Biochemist: Let's start with the two chains. The target is a DUF4369 domain-containing protein from Bacteroides, possibly one domain of it.
Target sequence: MRKLIYTFGMIVAMAMTACSNPREAVIDGEMTAEGWNGKNIELINSVTNEVISQTRIEDNEFEFRLVPDTPFIATLKIQSEDMDIPYILPVAVEMGRITVKAGMETLTTGTPLNTRLQQFMVRKSDLALPDTLSLEEYKKEFRAFIEQEIENNKDCPALVGFIKKAYLR
Starting binder, a 71-residue minibinder: MEELRRGLRRAKEQVVFLDDEEAKKKIEVLRKEVEKVIDDDDSDDEDKKKARQIMASIKQYLWFNVFFPIN

Structure prediction before any mutation:
């Protein structure tokens, strides 16, 4: 009886410490500033706009766990009644451990598709165009950049799907 | 406070590239709210915390929805 109780306790502890399926995506998020606790955060498929999951930010932290059928790009979204503009951040969902530091500056690490997504976002933000362009000329150059990115990333359906949905409207 | 001032200047430059007129109006209102906190010597820590949240949301919204032609 005492031996069986110890065995059951070890099994429960092992199950409680067995924190991941090998195919599981784990998003571990940290807000780098105060004031976010108690707010709801949603994980949204960036292509379909479906809310996949939601949780509450506690102790400046949030977590999502899921097993994706295939890798895809999602949007993290914090919305509350006291915010006129939601806080949004793209993240790739793929098996592995994904670390998100979110705030005024952001950093997402841990998996290859997240690295590729961030490299795209950096190339987009670093796009060097003459400051003499009209708004119409600027939009044409941005579209040309996006079309080139789609071509350059043909081997990555998750990234291409996101780029088309977000920037070819 | 310098980080907020920098963020306000950059947001003003970026907002013209949004296609969404409602978002432009909301961002301009929010920028003014942040500016009031910066300019008010009597603002407390809660006001400053909210201003940083607002600025973070503006920055990420523009980063997601707008691109930068020059750093």
């Amino acid at each position: 009886m005492r031996k069986l109780i110890y065995t059951f306790g070890m099994i429960v502890a092992m199950a409680m410490t067995a924190c991941s399926n090998p195919r599981e995506a784990v998003i571990d998020g940290e807000m780098t500033a105060e004031g976010w606790n108690g707010k709801n955060i949603e994980l949204i498929n960036s292509v379909t706009n479906e809310v996949i999951s939601q949780t509450r930010i506690e102790d400046n932290e949030f977590e999502f766990r899921l097993v994706p059928d295939t890798p895809f790009i999602a949007t993290l979204k914090i919305q509350s009644e006291d915010m006129d503009i939601p806080y949004i951040l793209p993240v790739a969902v793929e098996m592995g451990r994904i670390t998100v530091k979110a705030g005024m500056e952001t950093l997402t690490t841990g998996t290859p598709l997240n690295t590729r997504l961030q490299q795209f976002m950096v190339r987009k933000s670093d796009l060097a165009l003459p400051d003499t362009l009209s708004l119409e000329e600027y939009k044409k150059e941005f579209r040309a950049f996006i079309e080139q990115e789609i071509e350059n990333n043909k081997d990555c359906p998750a990234l291409v799907g996101f780029i088309k949905k977000a920037y070819l409207r | 406070m310098e980080e907020l001032r920098r963020g306000l200047r950059r947001a003003k430059e970026q907002v013209v590239f949004l296609d969404d007129e409602e978002a432009k109006k909301k961002i301009e209102v929010l920028r003014k709210e942040v500016e009031k906190v910066i300019d008010d010597d009597d603002s407390d820590d809660e006001d400053k915390k909210k201003a940083r949240q607002i600025m973070a949301s503006i920055k990420q919204y523009l980063w997601f929805n707008v691109f930068f032609p020059i750093n």
Where do they meet?

Structural biologist: Mostly along the binder's third helix, which runs from about Lys49 to Phe64. It faces a greasy strand of the target, Tyr87 to Pro90, the neighbouring loop around Ile85, and a second loop at Met104 and Glu105. The binder's Trp63 packs on the target's Met121, and its Phe64 on target Ile88, Pro90 and Phe162. Helix 2 adds Lys26, Ile27 and Leu30 around target Ile85, while Phe17 and the tail reach target Tyr138. All of this, structures and effects alike, comes from computed interface scores; nothing was measured at the bench.

Biochemist: First design: Tyr61 to Asp, on helix 3. Is binding predicted to be better after that mutation, or not?

Structural biologist: Not. It's predicted to be far worse. In the parent sequence, Tyr61 packs on the target's Ile85. With Asp there, the model can't settle on how the binder sits. A likely reason is that a small, charged side chain is a poor partner for a greasy isoleucine.

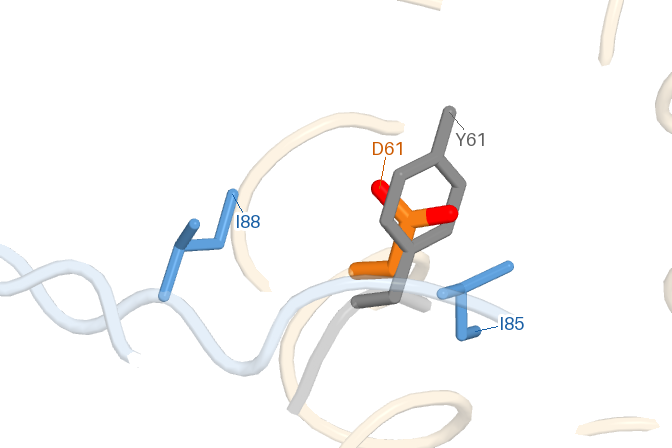
Tyr61 to Asp, with the old side chain in gray, the new one in orange, and target residues Ile85 and Ile88 in blue. Here and below, any dashes link polar atoms that lie close in one sampled model; a bond that most other predictions lack is treated as absent in the text.

Biochemist: The next design carries two mutations, Gln60 to Lys on helix 3 and Ile70 to Val in the tail. What do they do to binding?

Structural biologist: Together they are predicted to weaken it severely. Gln60 packs on the target's Tyr87, whereas Ile70 has no steady partner on the target. The variant has no reliable predicted placement, so its new contacts can't be read. The added charge at 60 may be the trouble, but the pair doesn't separate the two effects.

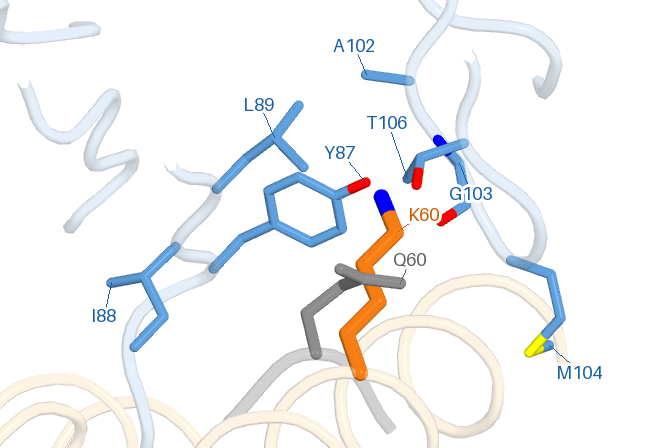
Gln60 to Lys, laid onto the earlier design's pose, near target residues Tyr87, Ile88, Leu89, Ala102, Gly103, Met104 and Thr106.

Biochemist: Now Ser57 to Asn on helix 3, with Phe67 to Ile in the loop after it. If that variant were built, would it beat the parent sequence at binding the target?

Structural biologist: Probably not; it is predicted to fall short, though less drastically than the last two. Asn57 gains packing on target Ile85 and Tyr87, where Ser57 made only light contact. Ile67, however, gives up Phe67's packing on target Tyr138 and its backbone hydrogen bond there, keeping Phe142 and adding Leu127. Losing the aromatic ring may cost more than Asn57 brings, but neither mutation was tested alone.

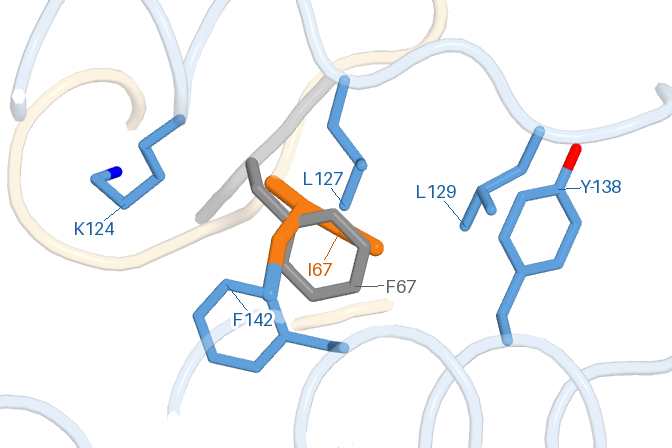
Phe67 to Ile, with target residues Lys124, Leu127, Leu129, Tyr138 and Phe142.

Biochemist: Lys50 to Tyr, near the start of helix 3. Is binding predicted to improve, or not?

Structural biologist: Not. The prediction is much worse. Lys50 sits close to the target's Asp82 with only slight contact. Tyr removes a positive charge beside that acid, which may matter, but the variant's pose is too uncertain to show what replaces it.

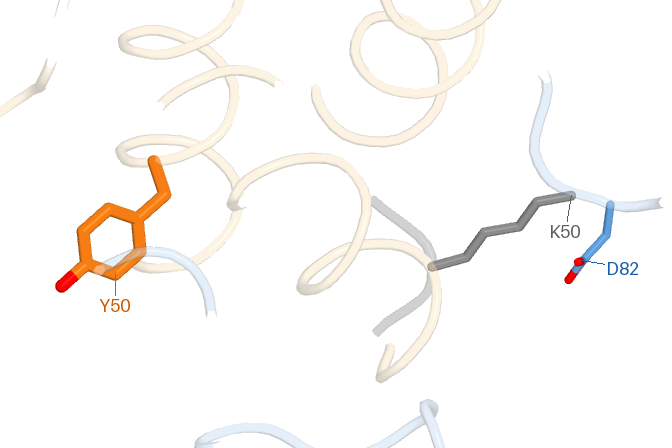
Lys50 to Tyr, laid onto the earlier design's pose, near target residue Asp82.

Biochemist: Another pair: Lys26 to Tyr on helix 2 and Ala56 to Arg on helix 3. What is the effect on binding?

Structural biologist: A large predicted loss. Lys26 packs on target Ile85, and Ala56 fits against target Tyr87 and Met104. Once both are changed, the model no longer places the binder with any confidence. Arg is far bulkier than Ala and also charged, so crowding at 56 is a fair suspicion, but Tyr26 can't be cleared.

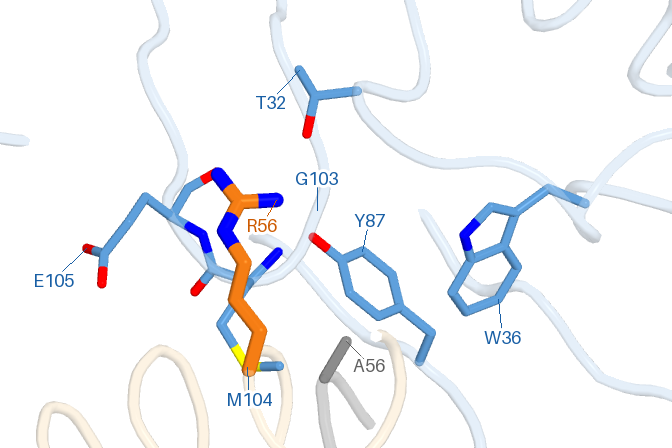
Ala56 to Arg, laid onto the earlier design's pose, near target residues Thr32, Trp36, Tyr87, Gly103, Met104 and Glu105.

Biochemist: Glu3 to Asp, close to the start of helix 1. Would that variant, if built, beat the parent sequence?

Structural biologist: Probably not; the prediction has them about even. Glu3 has only a glancing contact with the target's Met104, and the shorter Asp3 has no steady one. The charge is the same and there was little contact to lose, which fits the flat result.

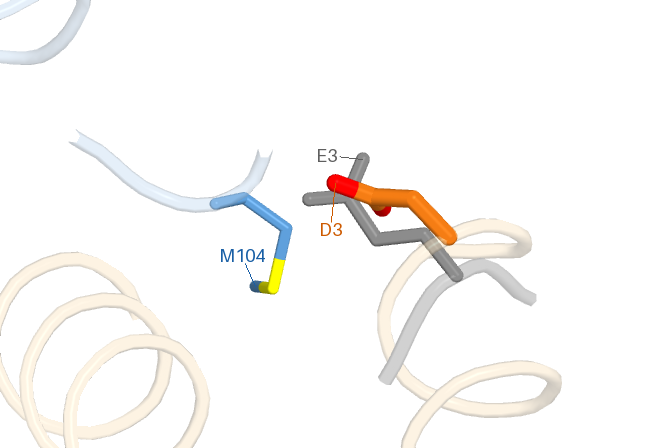
Glu3 to Asp, with target residue Met104.

Biochemist: Ile27 to Asn, on helix 2. Better predicted binding, or not?

Structural biologist: Not; it's far worse by prediction. Ile27 packs on target Ile85, one greasy side chain against another. Asn is polar, which probably suits that spot badly, and the variant has no dependable pose.

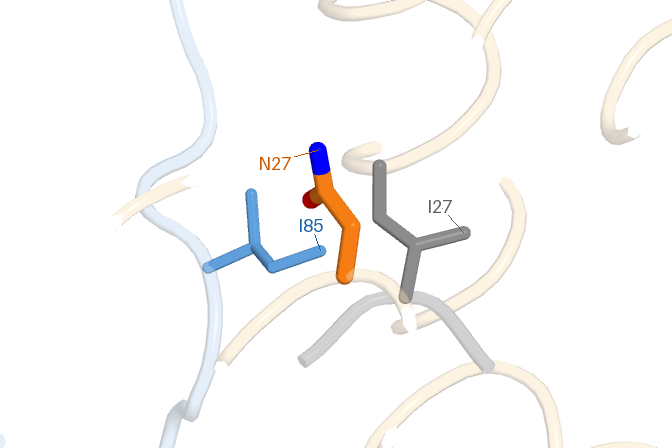
Ile27 to Asn, with target residue Ile85.

Biochemist: Phe64 to Tyr, at the end of helix 3. What does it do to binding?

Structural biologist: It is predicted to strengthen it. Phe64 already packs on the target's Ile88, Pro90 and Phe162, and its backbone hydrogen-bonds to Tyr167. Tyr64 keeps all of that and adds packing and a hydrogen bond to target Thr75. The new hydroxyl probably helps by giving Thr75 a polar partner while the ring stays in place. Tyr64 is carried forward in the parent sequence.

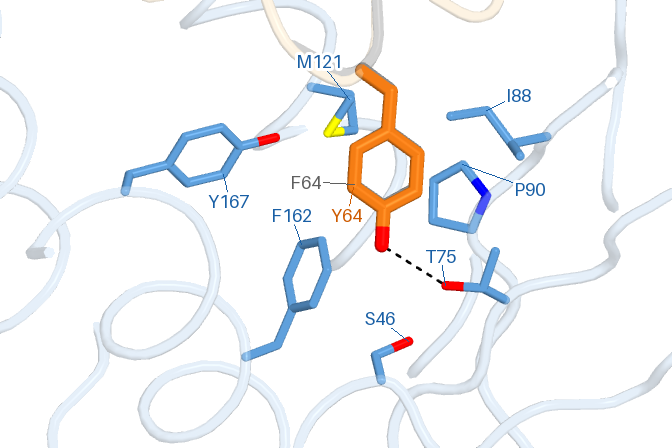
Phe64 to Tyr, with target residues Ser46, Thr75, Ile88, Pro90, Met121, Phe162 and Tyr167.

Biochemist: On that new parent, Phe17 to Tyr on helix 1 together with Ser57 to Lys on helix 3. Would the double variant be the better binder?

Structural biologist: Probably not; it is predicted to fall well short. Phe17 packs on target Leu135 and Tyr138, and Ser57 on target Tyr87. The variant's pose is unreliable, so the contacts can't say which change does the harm. A long, charged Lys in place of a small Ser is one candidate.

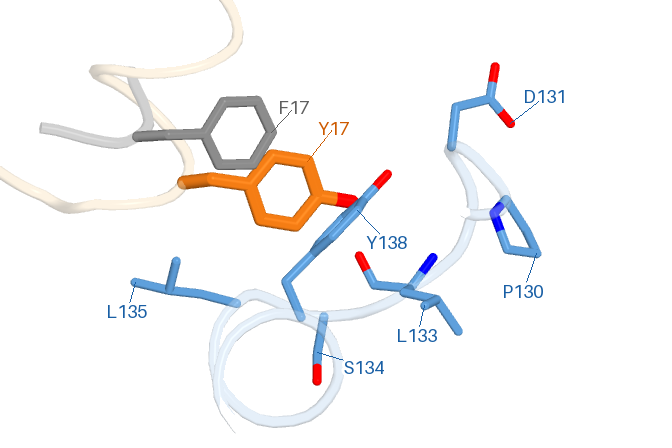
Phe17 to Tyr, laid onto the earlier design's pose, near target residues Pro130, Asp131, Leu133, Ser134, Leu135 and Tyr138.

Biochemist: Leu30 to Phe, on helix 2. Is predicted binding better, or not?

Structural biologist: Not. It's much worse. Leu30 packs on target Asp84 and Ile85, but Phe30 makes only light contact with them and with Asp82. Elsewhere, the binder's Lys50 loses its salt bridge with target Asp82. The larger ring probably fits this spot poorly, even though it is just as greasy.

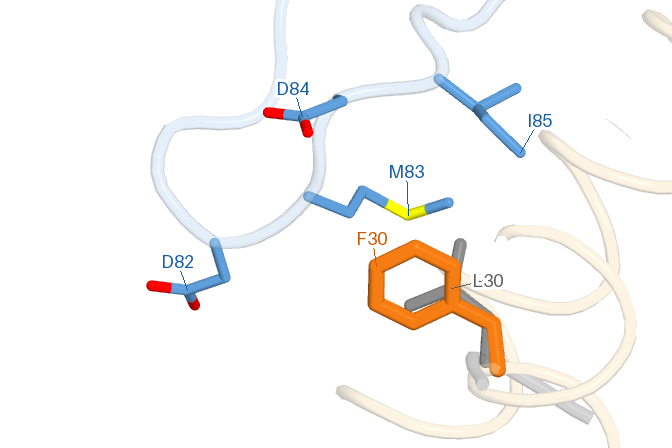
Leu30 to Phe, with target residues Asp82, Met83, Asp84 and Ile85.

Biochemist: Ala56 to Arg returns, this time with Gln60 to Met, both on helix 3. What happens to binding?

Structural biologist: It is predicted to weaken greatly. Arg56 trades Ala56's contact with target Tyr87 for Ala33 and Gly103, keeping Met104. Met60 keeps Tyr87 but loses Thr106. Lys26 also loses its packing on target Ile85, and Lys50 its salt bridge with Asp82. Arg56's bulk may be pushing the helix out of place, but again it didn't act alone.

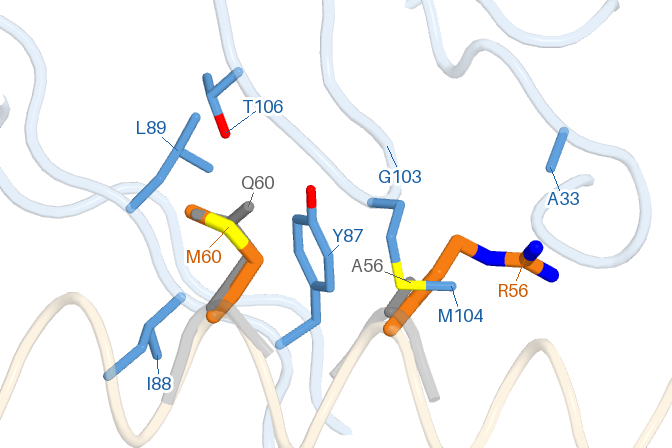
Ala56 to Arg and Gln60 to Met, with target residues Ala33, Tyr87, Ile88, Leu89, Gly103, Met104 and Thr106.

Biochemist: Phe17 to Tyr again, now with Phe67 to Gly in the loop after helix 3. If built, would this one beat the parent sequence?

Structural biologist: Most likely, yes, according to the prediction. The contacts don't readily explain why. Tyr17 keeps target Tyr138 but loses Leu135, and Gly67 gives up packing on Phe142 for light touches. Gln60's side chain does gain a hydrogen bond to the backbone of target Met104, while Lys59's loses one there. The credit belongs to the pair, though it does show that Tyr17 isn't ruinous in itself. Both mutations join Tyr64 in the parent sequence.

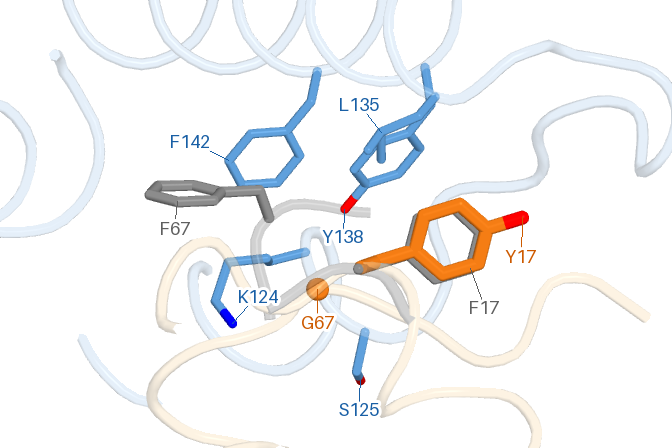
Phe67 to Gly and Phe17 to Tyr, with the old binder laid onto the new pose, near target residues Lys124, Ser125, Leu135, Tyr138 and Phe142.

Biochemist: Gln53 to Met, on helix 3. Is binding better after it, or not?

Structural biologist: Not better; it's predicted to be essentially unchanged. Gln53's side chain hydrogen-bonds to the backbone of target Gly35 and packs on Gly35 and Trp36. Met53 loses the hydrogen bond, keeps the packing and adds Lys39. Extra greasy contact may roughly offset the lost polar one.

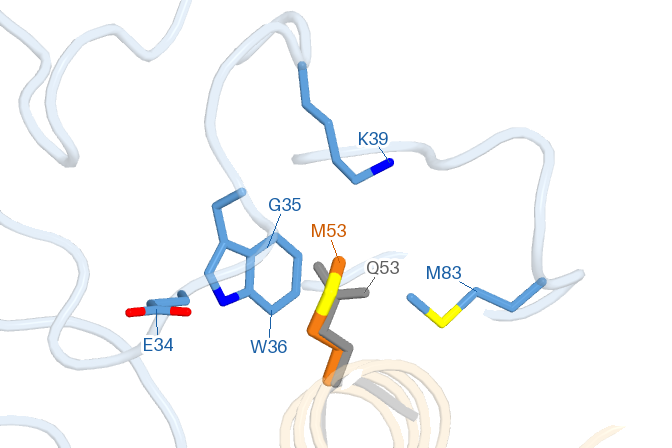
Gln53 to Met, with target residues Glu34, Gly35, Trp36, Lys39 and Met83.

Biochemist: Ser57 to Thr, in the middle of helix 3. What does that do?

Structural biologist: It is predicted to strengthen binding. Ser57 packs on target Tyr87 alone, while Thr57 also reaches Met83 and Ile85. The gain comes despite the loss of a salt bridge between the binder's Asp19 and target Lys139. Thr's extra methyl group probably helps by offering more greasy surface with no added charge. Thr57 now joins the parent sequence.

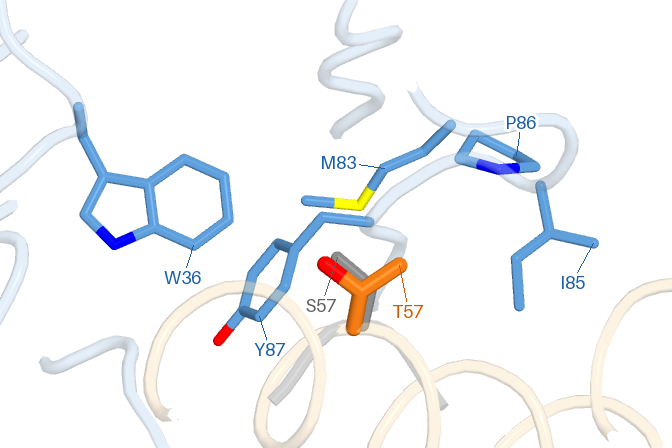
Ser57 to Thr, with target residues Trp36, Met83, Ile85, Pro86 and Tyr87.

Biochemist: Trp63 to Arg, near the end of helix 3. Would that variant outdo the parent sequence?

Structural biologist: Probably not; the prediction puts it far behind. Trp63 packs on target Pro90 and Met121, and its backbone hydrogen-bonds to Lys124. Arg63 leaves no trustworthy pose. Swapping a large aromatic for a positive charge likely forfeits the greasy packing and puts like charge near Lys124.

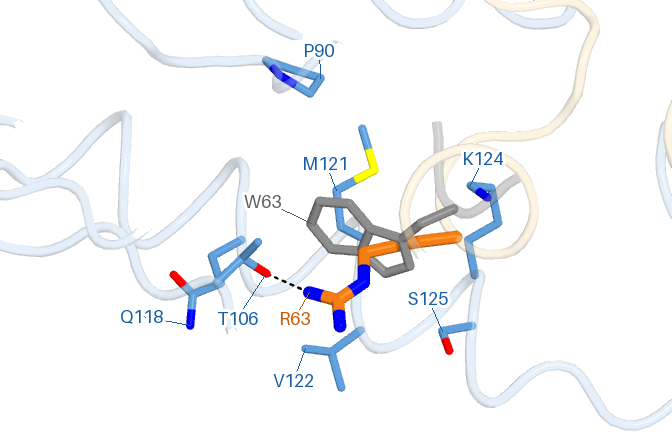
Trp63 to Arg, with target residues Pro90, Thr106, Gln118, Met121, Val122, Lys124 and Ser125.

Biochemist: Lys59 to Leu, also on helix 3. Better predicted binding, or not?

Structural biologist: Not better; about the same. Lys59 packs on target Met104 and forms a salt bridge with Glu105. Leu59 keeps the first and loses the second. Elsewhere, the binder's Arg10 gains a hydrogen bond to target Ser125, which may help make up the difference.

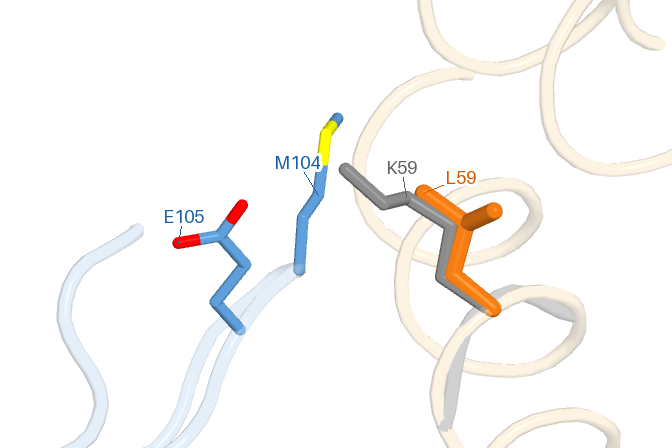
Lys59 to Leu, with target residues Met104 and Glu105.

Biochemist: Position 64 again: Tyr64 to Val. What is the effect?

Structural biologist: Nothing notable; predicted binding holds steady. That's surprising, because Val64 loses the hydrogen bond to target Thr75 and the packing on Thr75, Leu89 and Phe162, keeping only Ile88, Pro90 and the backbone bond to Tyr167. Small gains by neighbours, such as Thr57 on target Pro86, don't clearly account for it.

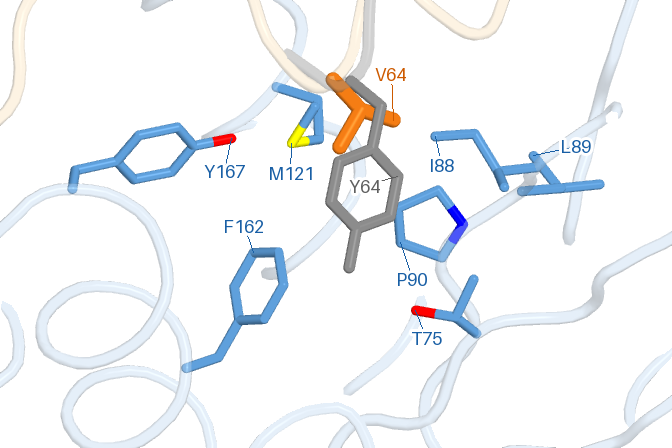
Tyr64 to Val, with target residues Thr75, Ile88, Leu89, Pro90, Met121, Phe162 and Tyr167.

Biochemist: Gln53 to Met combined with Trp63 to Arg. Would the pair beat the parent sequence?

Structural biologist: Probably not; it is predicted to fall far short. Met53 packs on target Gly35, Trp36 and Lys39, much as before. Arg63 finds a hydrogen bond to target Thr106 but loses Pro90 and Met121. Since Trp63 to Arg alone is about as damaging, losing the tryptophan is probably enough to explain this.

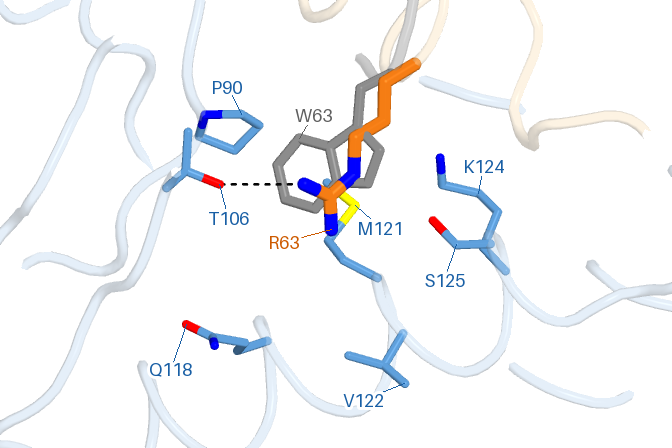
Trp63 to Arg, from the design that also has Gln53 to Met, with target residues Pro90, Thr106, Gln118, Met121, Val122, Lys124 and Ser125.

Biochemist: And Asp19 to Gln, in the loop after helix 1, with Trp63 to Arg. Is binding better, or not?

Structural biologist: Not. It's far worse by prediction. Neither Asp19 nor Gln19 has a steady contact with the target. Arg63 keeps the backbone hydrogen bond to target Lys124 but again loses Pro90 and Met121. That suggests the backbone bond can't stand in for the aromatic side chain.

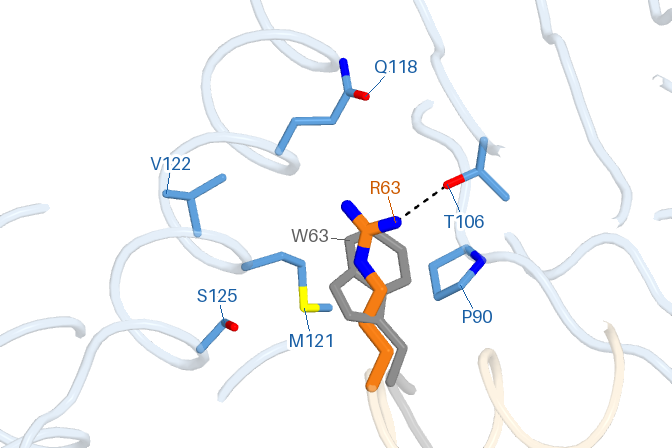
Trp63 to Arg, from the design that also has Asp19 to Gln, with target residues Pro90, Thr106, Gln118, Met121, Val122 and Ser125.

Biochemist: So which design comes out on top?

Structural biologist: The parent sequence as it now stands, with Tyr17, Thr57, Tyr64 and Gly67. It is predicted to bind far better than the starting design.
Final binder: MEELRRGLRRAKEQVVYLDDEEAKKKIEVLRKEVEKVIDDDDSDDEDKKKARQIMATIKQYLWYNVGFPIN

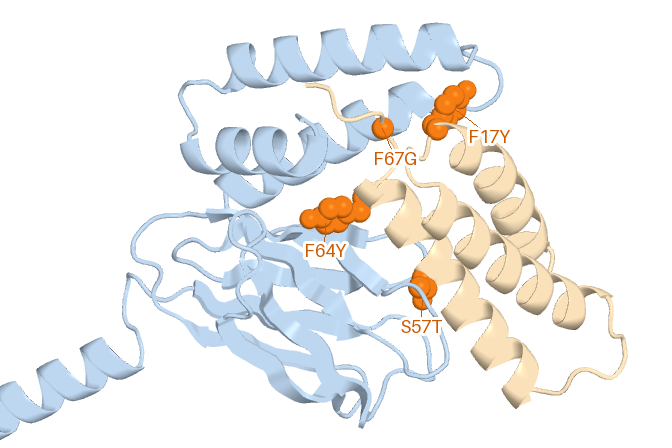
The whole final complex, with the target in pale blue, the binder in pale orange, and the side chains that differ from the start as orange spheres.

Biochemist: What does this target want from a binder, then?

Structural biologist: The predictions favor a greasy, closely fitted third helix. Trp63 is the clearest anchor: keep a large aromatic against target Pro90 and Met121, because Arg fails there every time. At 57, favor a small side chain with a little greasy surface, such as Thr; Asn and Lys appear only in losing pairs. At 64, Tyr improves on Phe, yet Val later matches Tyr, so the hydrogen bond to Thr75 looks useful rather than essential.

Around target Ile85, keep Ile27, Leu30 and Tyr61. Polar Asn, bulkier Phe and charged Asp, respectively, are all predicted to cost a great deal. Keep Lys50 near the acidic Asp82 too, since Tyr does badly there. Ala56 is best left small and Gln60 left alone, though their replacements were tested only in pairs. Tyr17 and Gly67 are favored together, with their separate shares unknown.

Some places are forgiving: Gln or Met at 53, Lys or Leu at 59, and Glu or Asp at 3 come out about even. Above all, avoid putting charge or bulk where the helices press against the target's greasy strand and the loop beside it.